Scientist: How does this 83-residue minibinder sit on its target, M-zodatoxin-Lt8o from Lachesana tarabaevi?

Target: GFFGNTWKKIKGKADKIMLKKAVKIMVKKEGISKEEAQAKVDAMSKKQIRLYLLKYYGKKLFKKRPKNCDQ

Starting design: QSLIEDMAEIVKAILIFLIGERKIDYELLRVIAKIVKNASPKDRKKLLKALEDAVDISIKNGISKEIAEKLLNIIKEYAKENN

Here is the predicted structure of the unmutated complex.
């Protein structure tokens, strides 16, 4: 329906954002060309891409809770 | 720009996608929940807001309210605030 078409666009946009981030991260971390990274991402399942991104950002965001060190 | 804003976008996008697929992917939900659980209180608030936005968008677009709320509840249960 009318809301169904908007949903498809929202879902497609979300997917494209994740694909773009995955390619950029792979180029940066693995030091490969954009073309090679794109090919690798294109070969990955959507689940693999989602896990790749979650692990990358989770690792960078995971902070050990600052211990309240007196003194 | 910030890592927390990037992560918020990613978890929102993943939840939107899972709701649209009507898929209960426990591995992905568990990973998201772990991120929420281990985040600072400030970051956790941002992550939860992003996840709730994904549910709200889904409901506004006529996608199954039941699936959307179920997936969010699973994340919240795994990331339970109690200790």
């Amino acid at each position: 329906g009318f809301f169904g078409n908007t949903w498809k666009k929202i879902k497609g946009k979300a997917d494209k954002i994740m694909l773009k981030k995955a390619v950029k991260i792979m180029v940066k971390k693995e030091g490969i060309s954009k073309e090679e990274a794109q090919a690798k991402v294109d070969a990955m399942s959507k689940k693999q891409i989602r896990l790749y991104l979650l692990k990358y950002y989770g690792k960078k965001l995971f902070k050990k809770r600052p211990k309240n060190c007196d003194q | 720009q910030s890592l927390i804003e990037d992560m918020a976008e990613i978890v929102k996008a993943i939840l939107i996608f899972l709701i649209g697929e009507r898929k209960i992917d426990y591995e992905l939900l568990r990973v998201i929940a772990k991120i929420v659980k281990n985040a600072s209180p400030k970051d956790r608030k941002k992550l939860l807001k992003a996840l709730e936005d994904a549910v709200d968008i889904s409901i506004k677009n006529g996608i199954s309210k039941e699936i959307a709320e179920k997936l969010l509840n699973i994340i919240k249960e795994y990331a339970k605030e109690n200790n």

Colleague: All structures and outcomes here are computed predictions, with no experimental measurement behind them. The binder's first helix lies along a helical surface that includes target M18, L54, Y57 and L61. Its second helix covers target L51, L54 and F62, and its third meets target W7 and I10. Acidic binder side chains form salt bridges with target K21, K47 and R50.

Scientist: What does A to S at binder position 39 do?

Colleague: It is predicted to be harmless but no help, so the starting design remains the running best. This loop alanine has no steady target contact, and serine only grazes target F62.

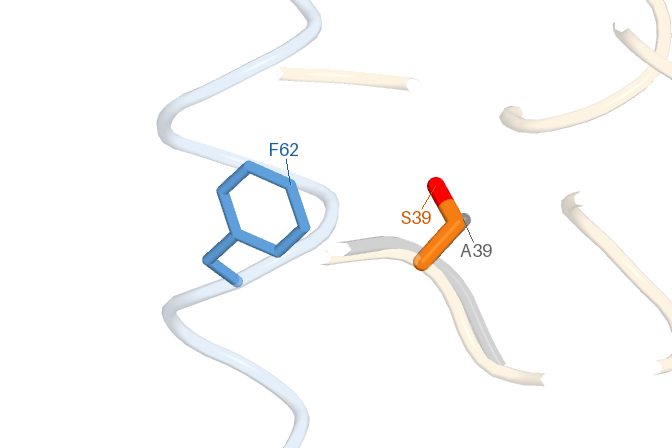
A to S at position 39 beside target F62, with the old side chain gray, the new one orange and the target's residues blue. Dashes in these pictures mark polar contacts in a single prediction; the discussion ignores those that don't recur across predictions.

Scientist: And A to N at position 13?

Colleague: That variant scores about level and is not kept. In the first helix, alanine touches target A14 and M18, whereas asparagine touches only A14. Binder I10 gains target M18 and L54 while binder E21 loses its salt bridge to target R50, changes that may offset each other.

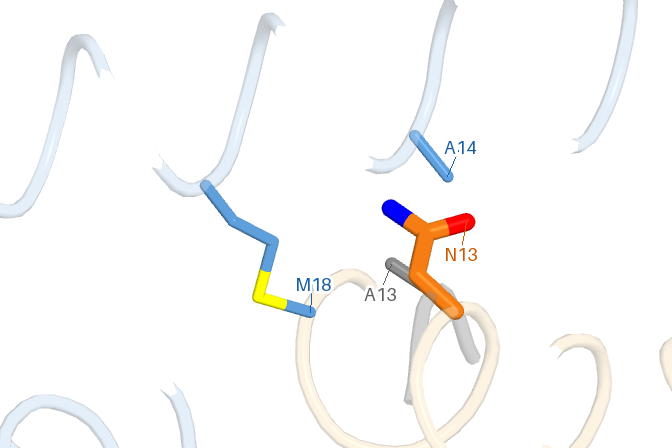
A to N at position 13, with target A14 and M18.

Scientist: What about M to A at position 7 with N to R at position 38?

Colleague: The pair is predicted to be helpful and becomes the running best. In the first helix, alanine keeps methionine's contact with target Y57 but no longer reaches L61. In the second, arginine rests against target F62 as asparagine did. Binder I10 also gains target M18, but the contacts offer no clear explanation, and neither replacement can be credited alone.

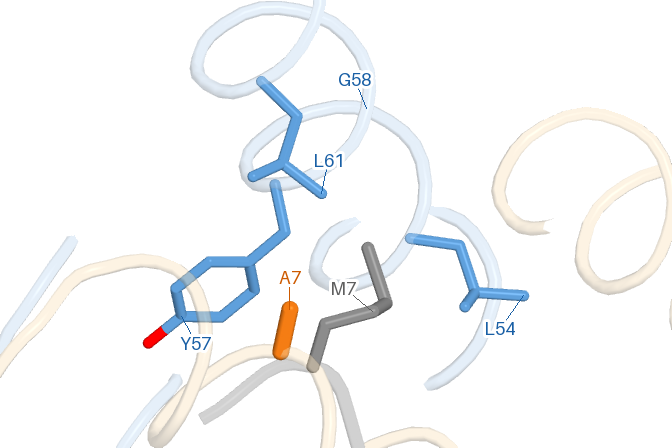
M to A at position 7, with target L54, Y57, G58 and L61.

Scientist: How does L to I at position 28 fare?

Colleague: It scores slightly above the running best and is carried forward. This second-helix residue keeps target R50 and L51 and adds L54. Isoleucine branches closer to the backbone, which may fit this leucine patch a little better.

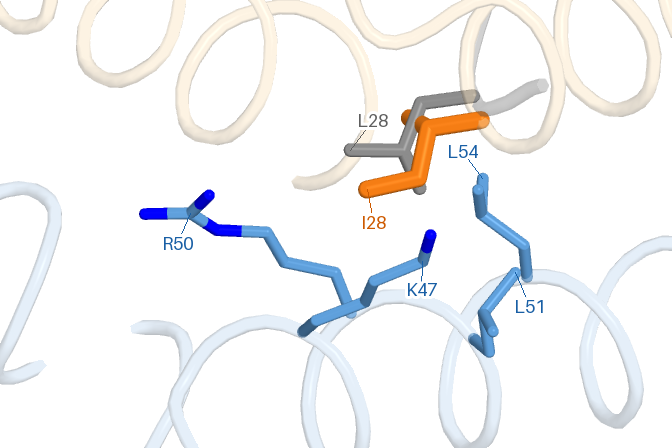
L to I at position 28, with target K47, R50, L51 and L54.

Scientist: What happens with D to L at position 6 and I to M at position 14?

Colleague: Together they are predicted to be very harmful, and both are dropped. In the running best's first helix, D6 pairs with target K21 and touches Y57, while I14 lies against target R50 and L54. The variant cannot be placed reliably on the target, so its contacts are unknown. Leucine cannot form that salt bridge, but either replacement could be responsible.

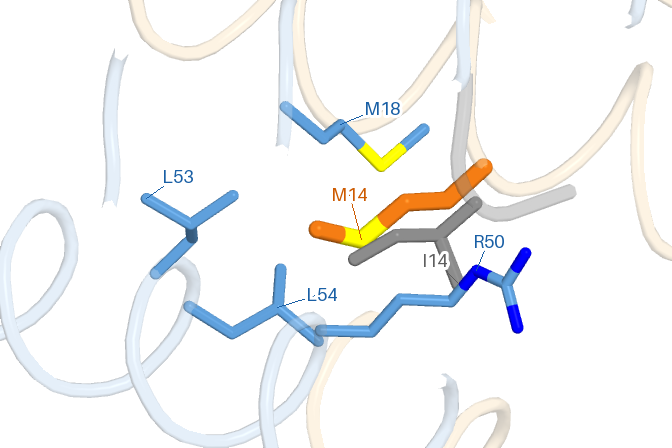
I to M at position 14, with target M18, R50, L53 and L54.

Scientist: And I to V at position 14?

Colleague: This one is predicted to be harmless, with no gain, so isoleucine stays. Valine still reaches target R50 and L54, suggesting that a slightly smaller branched hydrophobe is enough here.

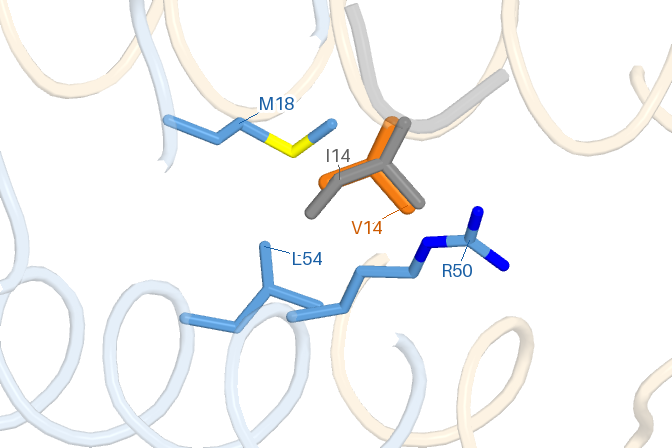
I to V at position 14, with target M18, R50 and L54.

Scientist: What does G to L at position 20 do?

Colleague: It scores about the same, leaving the running best unchanged. Glycine in the first helix only brushes target W7, while leucine settles against W7 and K11. Several contacts earlier in that helix disappear, including binder I10 with target K21, which may cancel the gain.

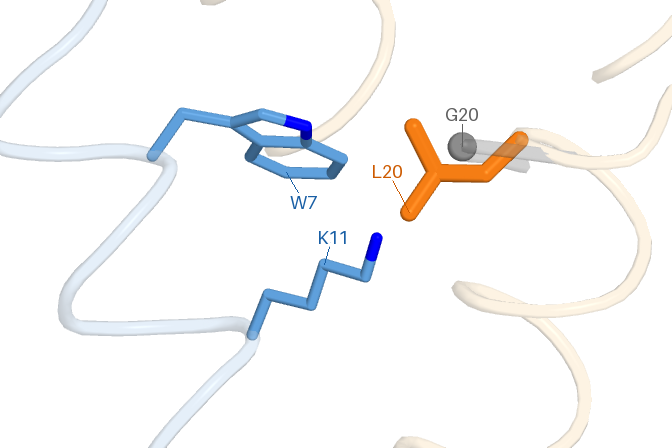
G to L at position 20, with target W7 and K11.

Scientist: How about F to W at position 17?

Colleague: The replacement is predicted to be neutral and is not adopted. Phenylalanine in the first helix touches target K11, A14, D15 and M18. Tryptophan instead meets target K46, K47 and R50, and binder E21 loses its bridge to R50. The larger ring seems to exchange one patch for another without net benefit.

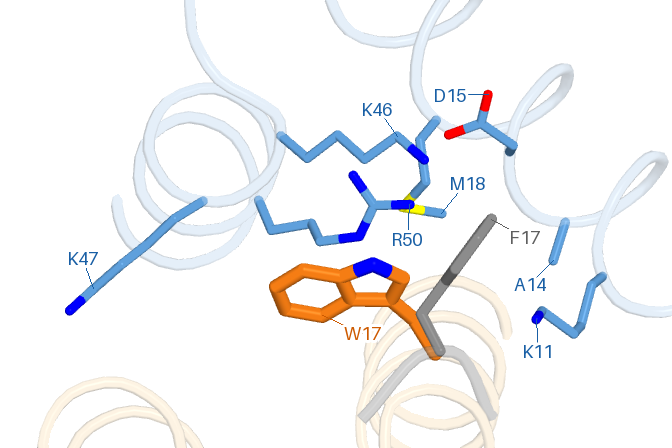
F to W at position 17, with target K11, A14, D15, M18, K46, K47 and R50.

Scientist: What of L to E at position 3 with R to W at position 38?

Colleague: That variant scores slightly below the running best and is set aside. Leucine, early in the first helix, covers target Y57, K60 and L61; glutamate forms a salt bridge to K60 but gives up the others. Tryptophan leans on target R65, removing a close pairing of like charges but losing arginine's backbone hydrogen bond there and its contact with target F62. The lost contacts may outweigh the better charge matching.

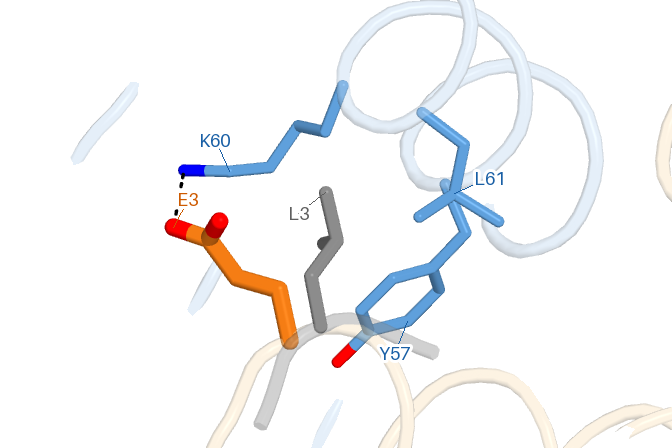
L to E at position 3, with target Y57, K60 and L61.

Scientist: And A to N at position 13 together with I to Q at position 63?

Colleague: This pair scores above the running best and takes its place. Asparagine retains target A14 and M18, and glutamine, in a loop, retains target W7. Elsewhere, binder I14, F17 and I35 gain target M18, R50 and F62, respectively. Asparagine alone was neutral on the starting design, which hints at glutamine or the combination, but the background has changed since then.

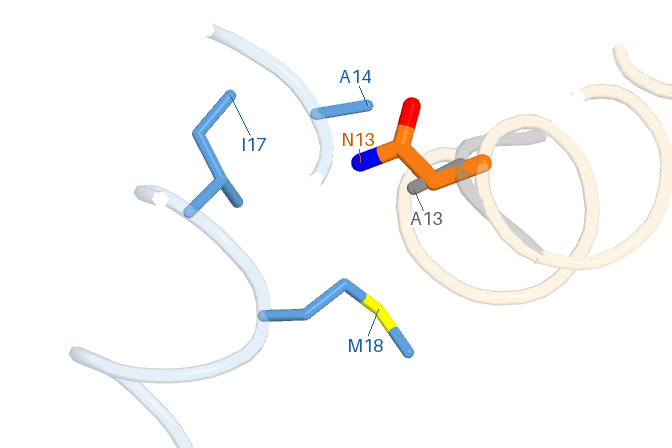
A to N at position 13, with target A14, I17 and M18.

Scientist: What comes of E to D at position 21 and E to I at position 27?

Colleague: They are predicted to be harmful together, so both glutamates stay. In the first helix, the shorter aspartate bridges to target K11 instead of R50. In the second, isoleucine keeps target L51 but loses both the packing and the salt bridge with K47. This suggests that the basic patch favors acidic partners, though the two effects cannot be separated.

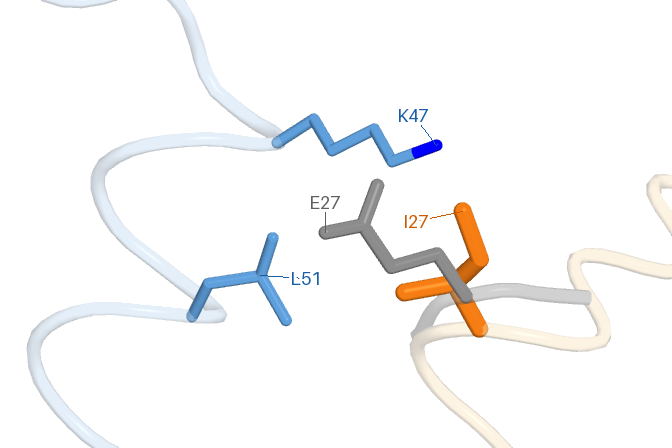
E to I at position 27, with target K47 and L51.

Scientist: How do A to M at position 7 and Q to I at position 63 fare?

Colleague: The variant scores far below the running best and is discarded. The restored starting residues touch the same partners as those they replace, target Y57 and W7. Binder L3 loses target L61 and binder I10 loses target M18, but the contacts do not readily explain so large a drop.

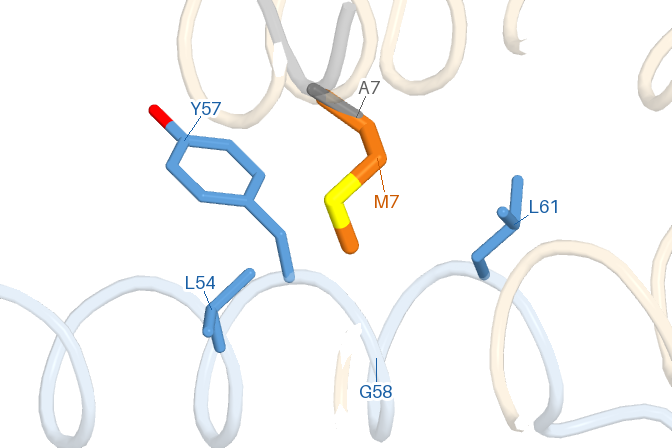
A to M at position 7, with target L54, Y57, G58 and L61.

Scientist: What about I to Q at position 16 with S to L at position 58?

Colleague: That combination is predicted to be very harmful, and neither is kept. Isoleucine in the first helix sits against target W7, which glutamine hardly reaches. In the third helix, leucine keeps serine's contact with target W7 and adds I10. Binder D6 also loses its bridge to target K21. Lost hydrophobic cover on the tryptophan, or crowding beside it, could be the cause.

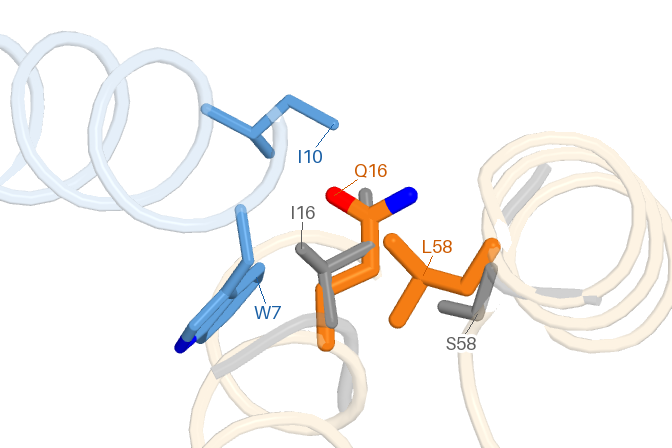
S to L at position 58 and I to Q at position 16, with target W7 and I10 and the old binder laid onto the new pose.

Scientist: And I to V at position 32?

Colleague: It scores level with the running best, which keeps isoleucine. Either side chain reaches target L54 from the second helix, so the extra carbon appears dispensable.

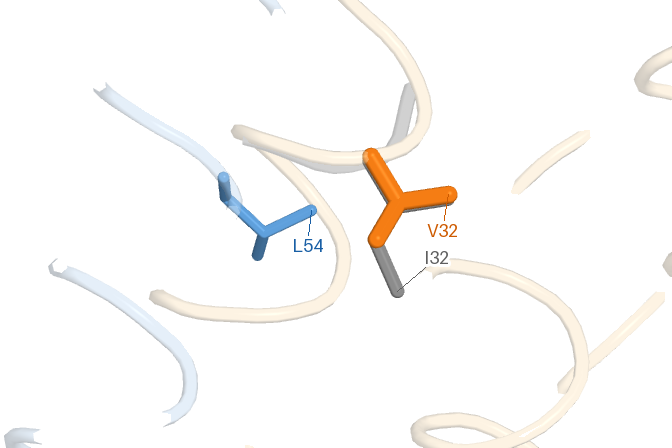
I to V at position 32, with target L54.

Scientist: What does F to L at position 17 do?

Colleague: Leucine is predicted to be slightly helpful and joins the running best. It touches target K11, A14, D15 and R50 just as phenylalanine does, and binder N61 gains target I10. An aromatic ring seems unnecessary, and the smaller side chain may let the helices settle more comfortably.

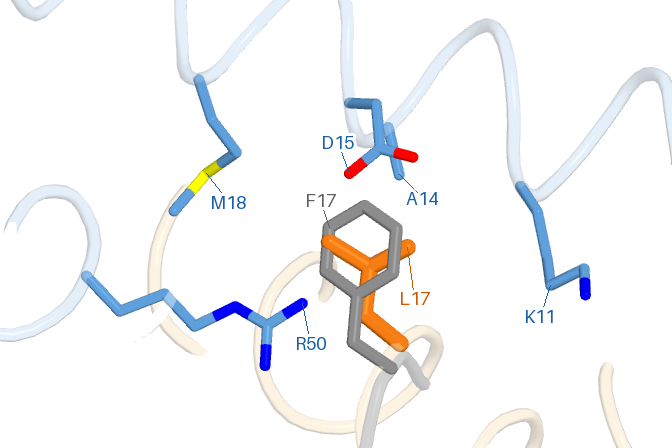
F to L at position 17, with target K11, A14, D15, M18 and R50.

Scientist: How about A to W at position 39?

Colleague: It is predicted to be slightly harmful, so alanine stays. Where alanine skims target F62 from the loop, tryptophan lies against target L61. However, binder L3 loses that same leucine, and binder I35 loses target G58 and F62. The bulky ring may displace useful contacts.

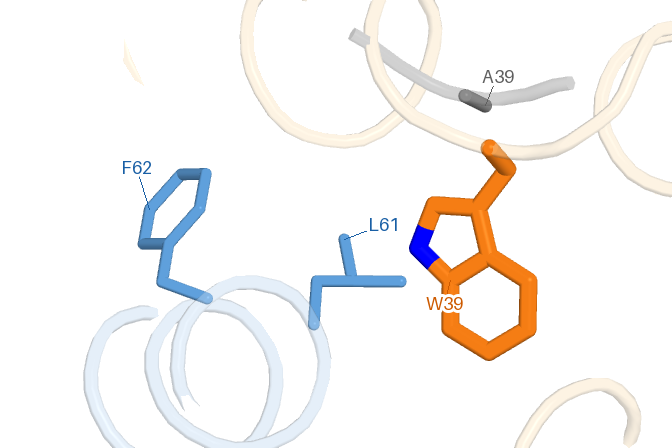
A to W at position 39, with target L61 and F62.

Scientist: What happens with N to M at position 13 and Q to M at position 63?

Colleague: The pair is predicted to be harmless but no improvement, and is not carried forward. Binder M13 keeps target A14 and trades M18 for I17, while binder M63 touches target F2 as well as W7. Possibly offsetting this, binder D6 loses its bridge to target K21 and binder I16 loses target W7.

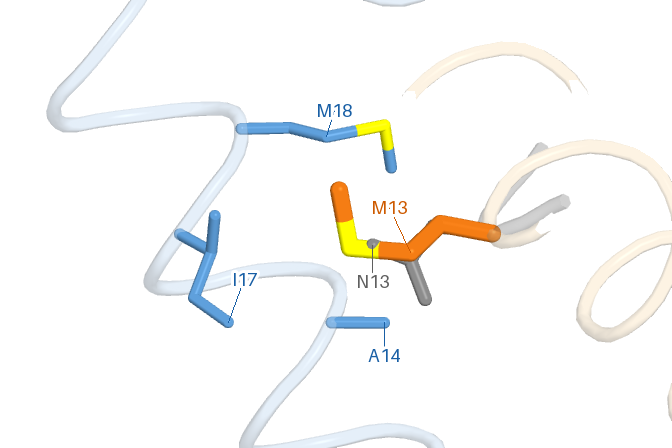
N to M at position 13, with target A14, I17 and M18.

Scientist: And N to W at position 13 with D to W at position 25?

Colleague: This variant scores far below the running best and is dropped. Beforehand, binder N13 fits against target A14 and M18, and binder D25, in a loop, pairs with target K47. With both tryptophans, no dependable arrangement emerges. Excess bulk or the lost charge is a plausible cause, but neither is isolated.

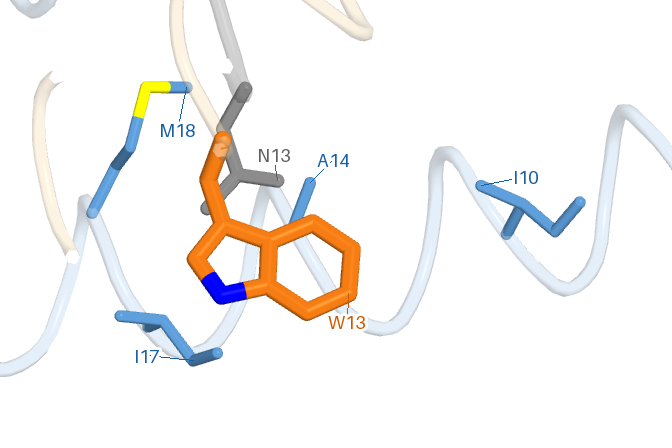
N to W at position 13, with target I10, A14, I17 and M18.

Scientist: Which design is best overall?

Colleague: The one carrying A7, N13, L17, I28, R38 and Q63. It scores far above the start, and its interface is predicted with confidence.

Final design: QSLIEDAAEIVKNILILLIGERKIDYEILRVIAKIVKRASPKDRKKLLKALEDAVDISIKNGQSKEIAEKLLNIIKEYAKENN

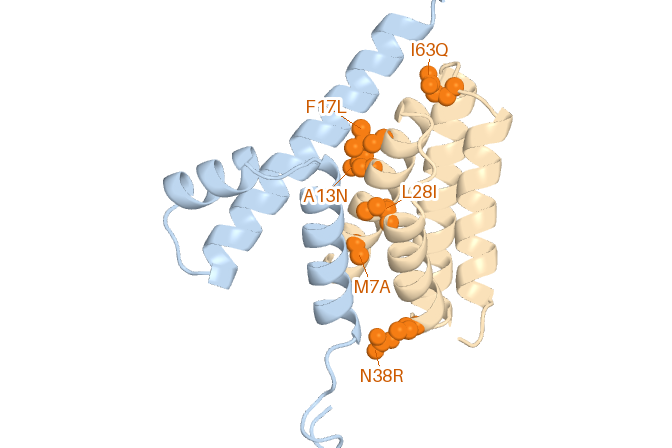
The whole final complex, with the target pale blue, the binder pale orange and the side chains that differ from the start as orange spheres.

Scientist: So what does this target want from a binder?

Colleague: The predictions favor a center of medium-sized aliphatic side chains. Binder I10, I14, I28, V31, I32 and I35 cover the surface around target M18 and L54, binder L3 meets target Y57 and L61, and binder I16 meets target W7. Leucine at 17 and isoleucine at 28 each have a slight edge, and valine is tolerated at 14 or 32.

Around that center, they favor keeping binder D6, E21, D25 and E27 opposite target K21, R50 and K47, although these acids were only replaced in variants with paired changes. Binder A7 with R38, and N13 with Q63, are likewise supported as pairs, and methionines at 13 and 63 do about as well.

The predictions argue against combinations that remove those acids, make binder position 3 or 16 polar, or restore M7 with I63. They also give no reason to add bulk simply for more contact, since no variant introducing tryptophan scores above its running best.